The target is VP5, from Microviridae: MILNIYAIRDTKSGYMNPTFELNDAVAMRNFQYACQQTDSMLFACASDFELYQIGWYNTETGSIEDGIPHRFLCSGTDAVMAELNKKE

The starting antibody Fv, with each chain numbered sequentially: VH: EVKLVESEGGLVQPGSSMKFSCTASGFTLSDYFMAWVRQVPGKGLEWVANINLAGSSADYLDSLKSRFIISRDNAKNILYLQMSSLKSEDTATYYCAREGEGNSHEYWGQGTTLTVSS VL: DIVMTQSQKFMSTSVGDRVSVTCKASQNVKKQLAWYQQKPGQSPKALIYSASNRHSGVPDRFTGSGSGTDFTLTINNVQSEDLAYFCQQTRSTVPTFGGGTKLEIK

All structures and binding effects described here were computed, and none was measured.

## Trial 1: heavy-chain 56 and light-chain 29

With heavy-chain p.Ser56Asn/light-chain p.Val29Ser, predicted affinity fell. In CDR-H2, asparagine kept the hydrogen bond that serine had made to target Asp78, while the CDR-L1 position made no lasting target contact as either residue. The contacts did not explain the drop, and neither change could be blamed alone.

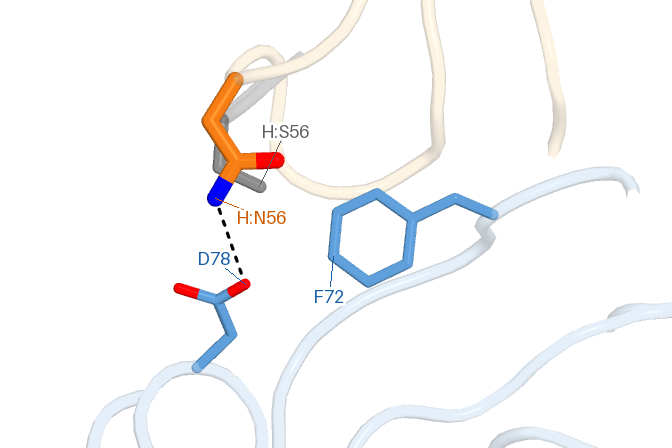
Heavy-chain p.Ser56Asn near target Phe72 and Asp78, with the old side chain gray, the new one orange and target residues blue. Only one of the repeated predictions is pictured each time, with dashes for its possible hydrogen bonds; the text goes by what most predictions agree on, which may be fewer bonds.

## Trial 2: heavy-chain 52

Heavy-chain p.Asn52Phe sent predicted affinity sharply down. This CDR-H2 asparagine had rested against target Leu73 and hydrogen-bonded to its backbone. The variant could not be reliably placed on the target, perhaps because a bulky ring cannot replace a compact amide bonded to a strand.

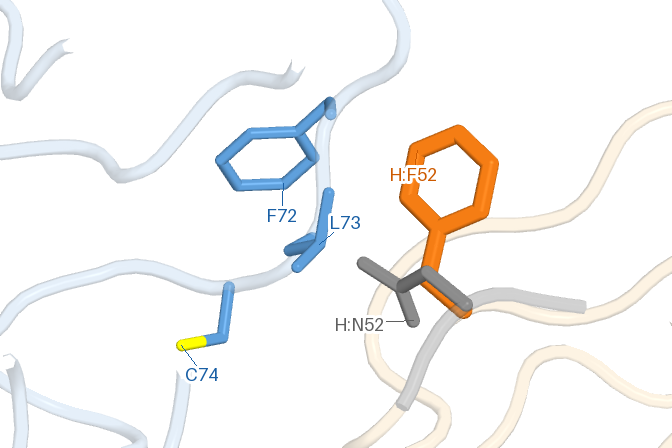
Heavy-chain p.Asn52Phe, laid onto the parent's pose, near target Phe72, Leu73 and Cys74.

## Trial 3: heavy-chain 102 and light-chain 32

Predicted affinity dropped with heavy-chain p.Gly102Met/light-chain p.Gln32Trp. The CDR-H3 glycine had only grazed target Trp56, and the CDR-L1 glutamine had packed against it. The variant's binding position was uncertain. Enlarging both residues may have crowded the tryptophan, but their effects could not be separated.

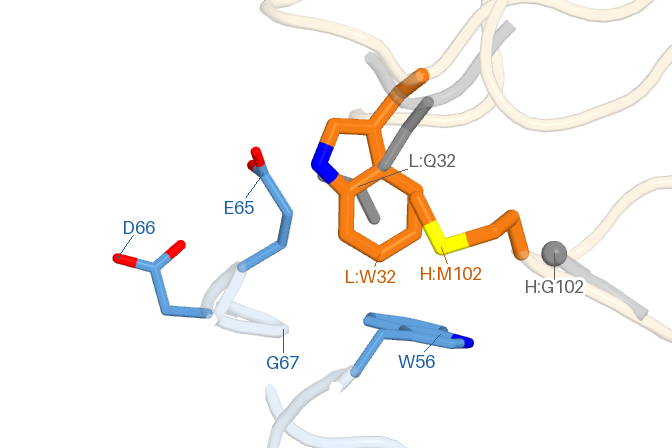
Light-chain p.Gln32Trp and heavy-chain p.Gly102Met near target Trp56, Glu65, Asp66 and Gly67.

## Trial 4: heavy-chain 102

On its own, heavy-chain p.Gly102Ser lowered predicted affinity. Even this small side chain in place of the glycine beside target Trp56 left no dependable binding arrangement. The loop may need the backbone angles that glycine adopts easily, or may lack spare room.

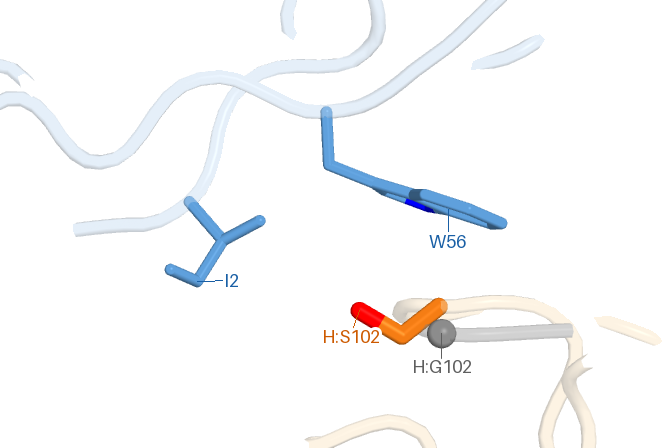
Heavy-chain p.Gly102Ser near target Ile2 and Trp56.

## Trial 5: heavy-chain 101

Heavy-chain p.Glu101Asn raised predicted affinity and entered the parent sequence. Neither residue touched the target consistently from this CDR-H3 position, so the contacts offered no explanation. Shedding a negative charge may have helped against a surface rich in acidic residues.

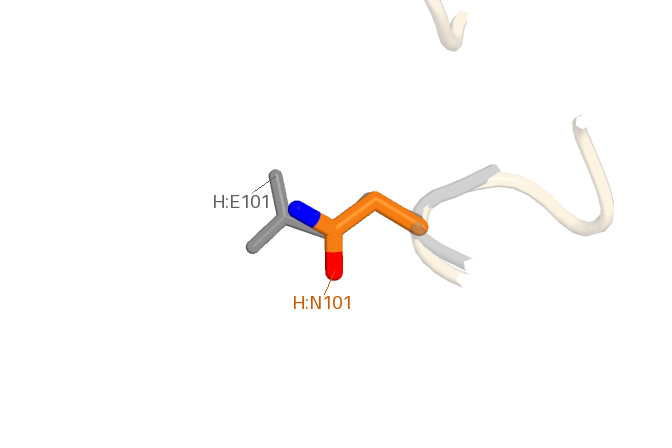
Heavy-chain p.Glu101Asn, with no target residue close enough to be drawn.

## Trial 6: heavy-chain 103

After heavy-chain p.Asn103Met, predicted affinity fell. Like asparagine, methionine lay against target Trp56 and Arg71 from CDR-H3. However, heavy-chain Glu99 lost its salt bridge to target Arg71, and light-chain Lys30 and Lys31 lost their contacts with target Glu65. The longer side chain may have unsettled its surroundings.

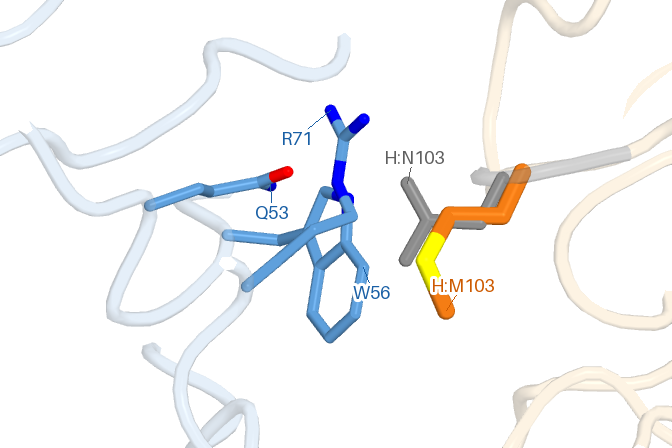
Heavy-chain p.Asn103Met near target Gln53, Trp56 and Arg71.

## Trial 7: heavy-chain 103

Predicted affinity rose with heavy-chain p.Asn103Pro, which was kept. Proline stayed against target Arg71 but left Trp56, and heavy-chain Asn101 gained hydrogen bonds to target Asn4 and the backbone of target Leu22. The rigid ring may have held CDR-H3 in a shape suited to those bonds.

The light chain lost contacts with target Glu65 and the backbone of target Asp66. Since the Glu65 contacts had also vanished with methionine, their loss alone probably did not decide either outcome.

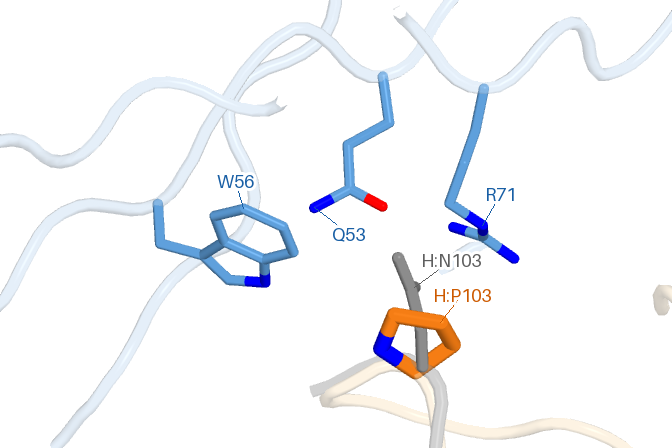
Heavy-chain p.Asn103Pro near target Gln53, Trp56 and Arg71.

## Trial 8: light-chain 30

Light-chain p.Lys30Arg reduced predicted affinity. Lysine and arginine both formed a salt bridge from CDR-L1 to target Asp66, so the contacts left the decline unexplained. Preserving the charge and its partner was not enough.

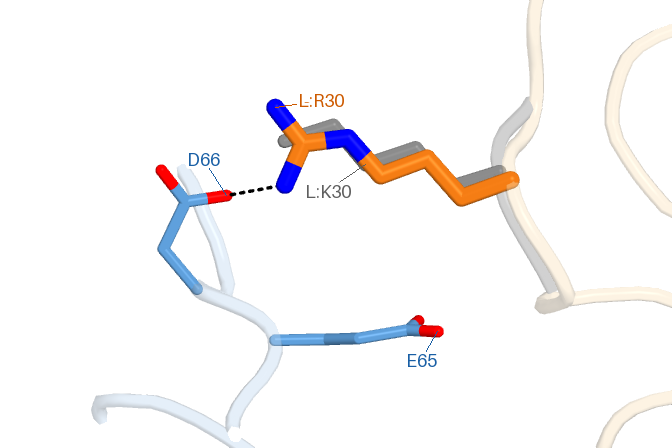
Light-chain p.Lys30Arg near target Glu65 and Asp66.

## Trial 9: heavy-chain 102

With heavy-chain p.Gly102Leu, predicted affinity declined. Leucine packed against target Trp56, which glycine had only brushed, but the antibody shifted. Heavy-chain Leu53 picked up target Asp24 while losing its packing and backbone hydrogen bond with target Leu73, and heavy-chain Asn52 stopped packing there too. Local contact apparently came at the cost of the CDR-H2 grip, again suggesting that position 102 suits glycine.

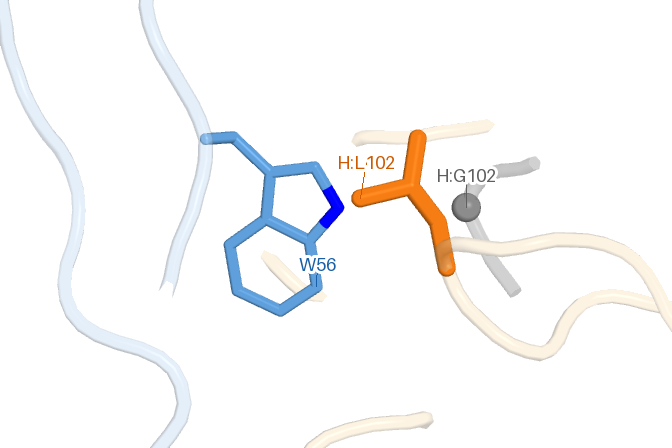
Heavy-chain p.Gly102Leu near target Trp56.

## Trial 10: heavy-chain 99

Predicted affinity fell with heavy-chain p.Glu99Asp. In the parent sequence, this CDR-H3 glutamate only just reached target Arg71, and aspartate made no lasting target contact. Being one carbon shorter, it probably held its charge too far from the arginine.

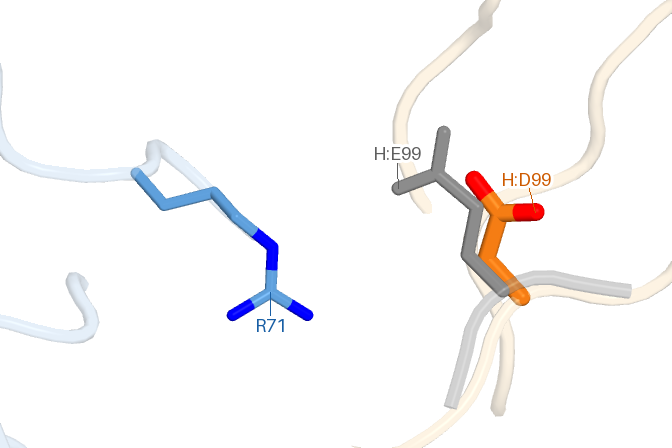
Heavy-chain p.Glu99Asp near target Arg71.

## Trial 11: heavy-chain 54

Heavy-chain p.Ala54Gly increased predicted affinity and was carried forward. Alanine had pressed against target Asp78, whereas glycine lightly touched target Leu73, Cys74 and Asp78. Removing the methyl group may have eased a tight fit or let CDR-H2 turn more comfortably.

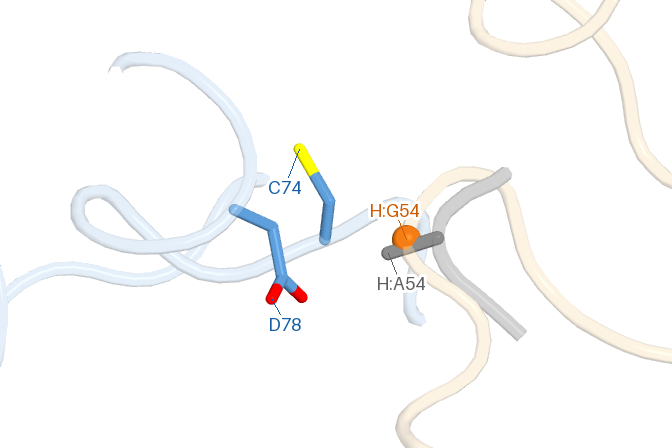
Heavy-chain p.Ala54Gly near target Cys74 and Asp78.

## Trial 12: heavy-chain 53

Predicted affinity plunged with heavy-chain p.Leu53Pro. The CDR-H2 leucine had packed against target Met28 and Leu73 and shared a backbone-to-backbone hydrogen bond with the latter. Proline retained only the Met28 contact. It has no backbone NH to donate and restricts the loop, which probably spoiled the pairing with the target strand.

The losses spread: heavy-chain Asn52 no longer packed on target Leu73, and heavy-chain Glu99 and Asn101 lost their bonds to target Arg71 and Asn4, respectively.

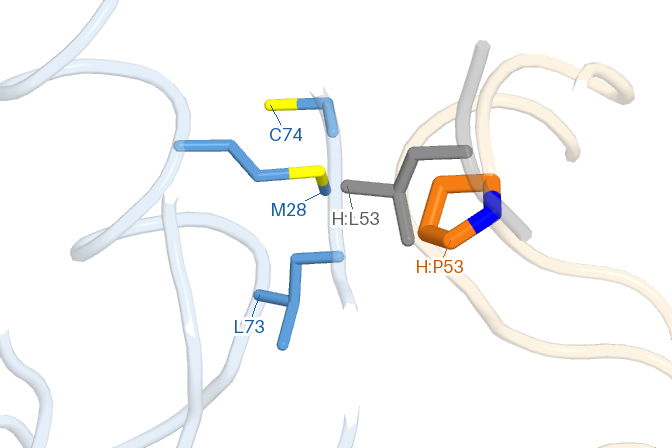
Heavy-chain p.Leu53Pro near target Met28, Leu73 and Cys74.

## Trial 13: light-chain 32 and 53

Light-chain p.Gln32Arg/p.Asn53Tyr lifted predicted affinity, and both changes joined the parent sequence. Arginine kept glutamine's packing on target Trp56 and added packing and a salt bridge with target Glu65, which light-chain Lys30 also contacted again. In CDR-L2, where asparagine had just skimmed target Ile2, tyrosine lay against target Met1 and Ile2 and hydrogen-bonded to target Glu60.

Both new residues offer a nonpolar surface ending in a group suited to an acidic partner. Either or both could have produced the gain.

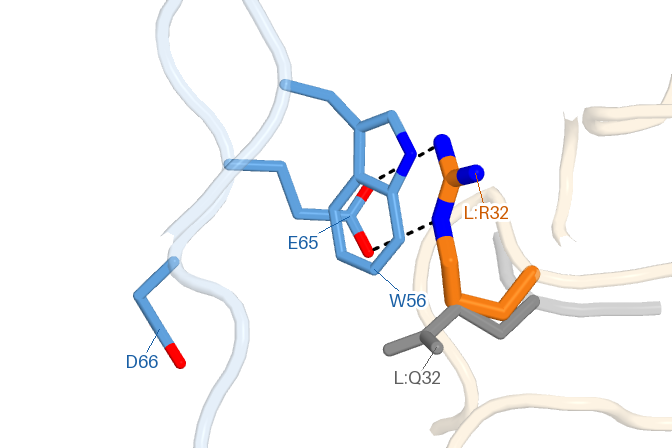
Light-chain p.Gln32Arg near target Trp56, Glu65 and Asp66.

## Trial 14: heavy-chain 33

Heavy-chain p.Phe33Leu brought predicted affinity down. The CDR-H1 phenylalanine had covered target Arg71 and Leu73, but leucine reached only Leu73. Although heavy-chain Leu53 gained contact with target Cys74, heavy-chain Asn52 lost its Leu73 packing and its hydrogen bonds to the backbone of target Phe72 and Leu73. The broad ring probably both engaged the arginine and supported CDR-H2.

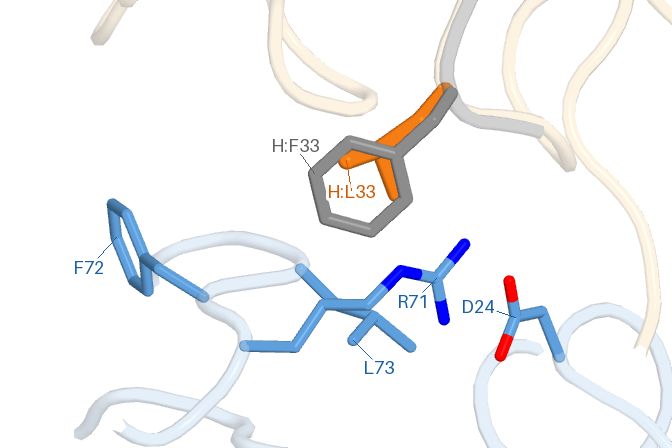
Heavy-chain p.Phe33Leu near target Asp24, Arg71, Phe72 and Leu73.

## Trial 15: heavy-chain 57

Predicted affinity held about level with heavy-chain p.Ser57Val, and the change was not kept. Both residues sat against target Phe72 from CDR-H2. Valine's nonpolar surface may have suited the ring, offsetting hydrogen bonds lost from heavy-chain Asn52 to the target Phe72 backbone, heavy-chain Ser56 to target Asp78, and light-chain Arg91 to the target Asp66 backbone.

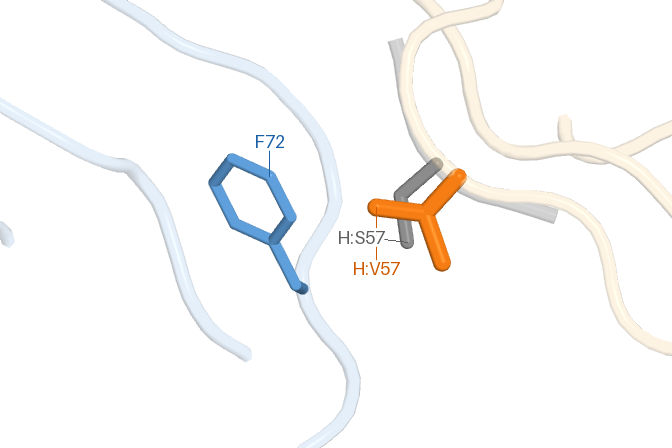
Heavy-chain p.Ser57Val near target Phe72.

## What VP5 wants from a binder

The best design combined heavy-chain p.Ala54Gly/p.Glu101Asn/p.Asn103Pro with light-chain p.Gln32Arg/p.Asn53Tyr. Its predicted affinity was far above the starting antibody's, and its interface was modelled with confidence.

The final sequence: VH: EVKLVESEGGLVQPGSSMKFSCTASGFTLSDYFMAWVRQVPGKGLEWVANINLGGSSADYLDSLKSRFIISRDNAKNILYLQMSSLKSEDTATYYCAREGNGPSHEYWGQGTTLTVSS VL: DIVMTQSQKFMSTSVGDRVSVTCKASQNVKKRLAWYQQKPGQSPKALIYSASYRHSGVPDRFTGSGSGTDFTLTINNVQSEDLAYFCQQTRSTVPTFGGGTKLEIK

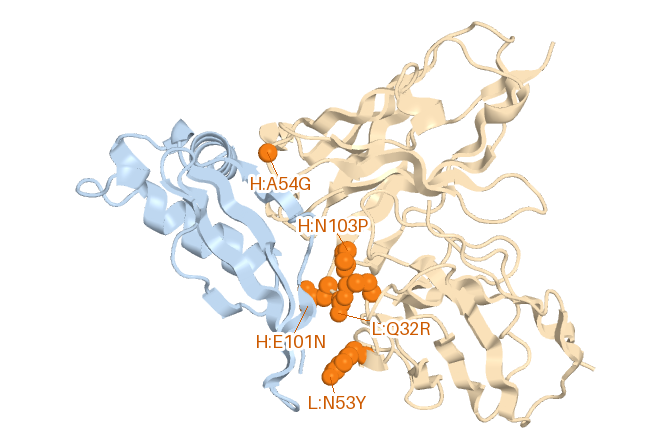
The final complex, with the target pale blue, the binder pale orange and side chains that differ from the start as orange spheres.

The predictions favor a firm hold on the target strand from Arg71 to Leu73. On the heavy chain, that means an aromatic ring at 33, a compact amide at 52, and a hydrophobic residue at 53 whose backbone can pair with the strand. Small residues suit the rest of that loop, with glycine at 54 and serine at 56 bonding to target Asp78. In CDR-H3, the preferred residues are a glutamate at 99 long enough to reach target Arg71, a neutral asparagine at 101, glycine at 102 and proline at 103.

On the light chain, the predictions favor positive charges from Lys30, Arg32 and Arg91 facing target Glu65 and Asp66, along with Tyr53 against target Met1, Ile2 and Glu60, although Arg32 and Tyr53 were only tried together.

They argue against a bulky ring at heavy-chain 52, proline at heavy-chain 53, methionine at heavy-chain 103 and added side chains at heavy-chain 102. Even conservative swaps at heavy-chain 33 and 99 or light-chain 30 are expected to weaken binding.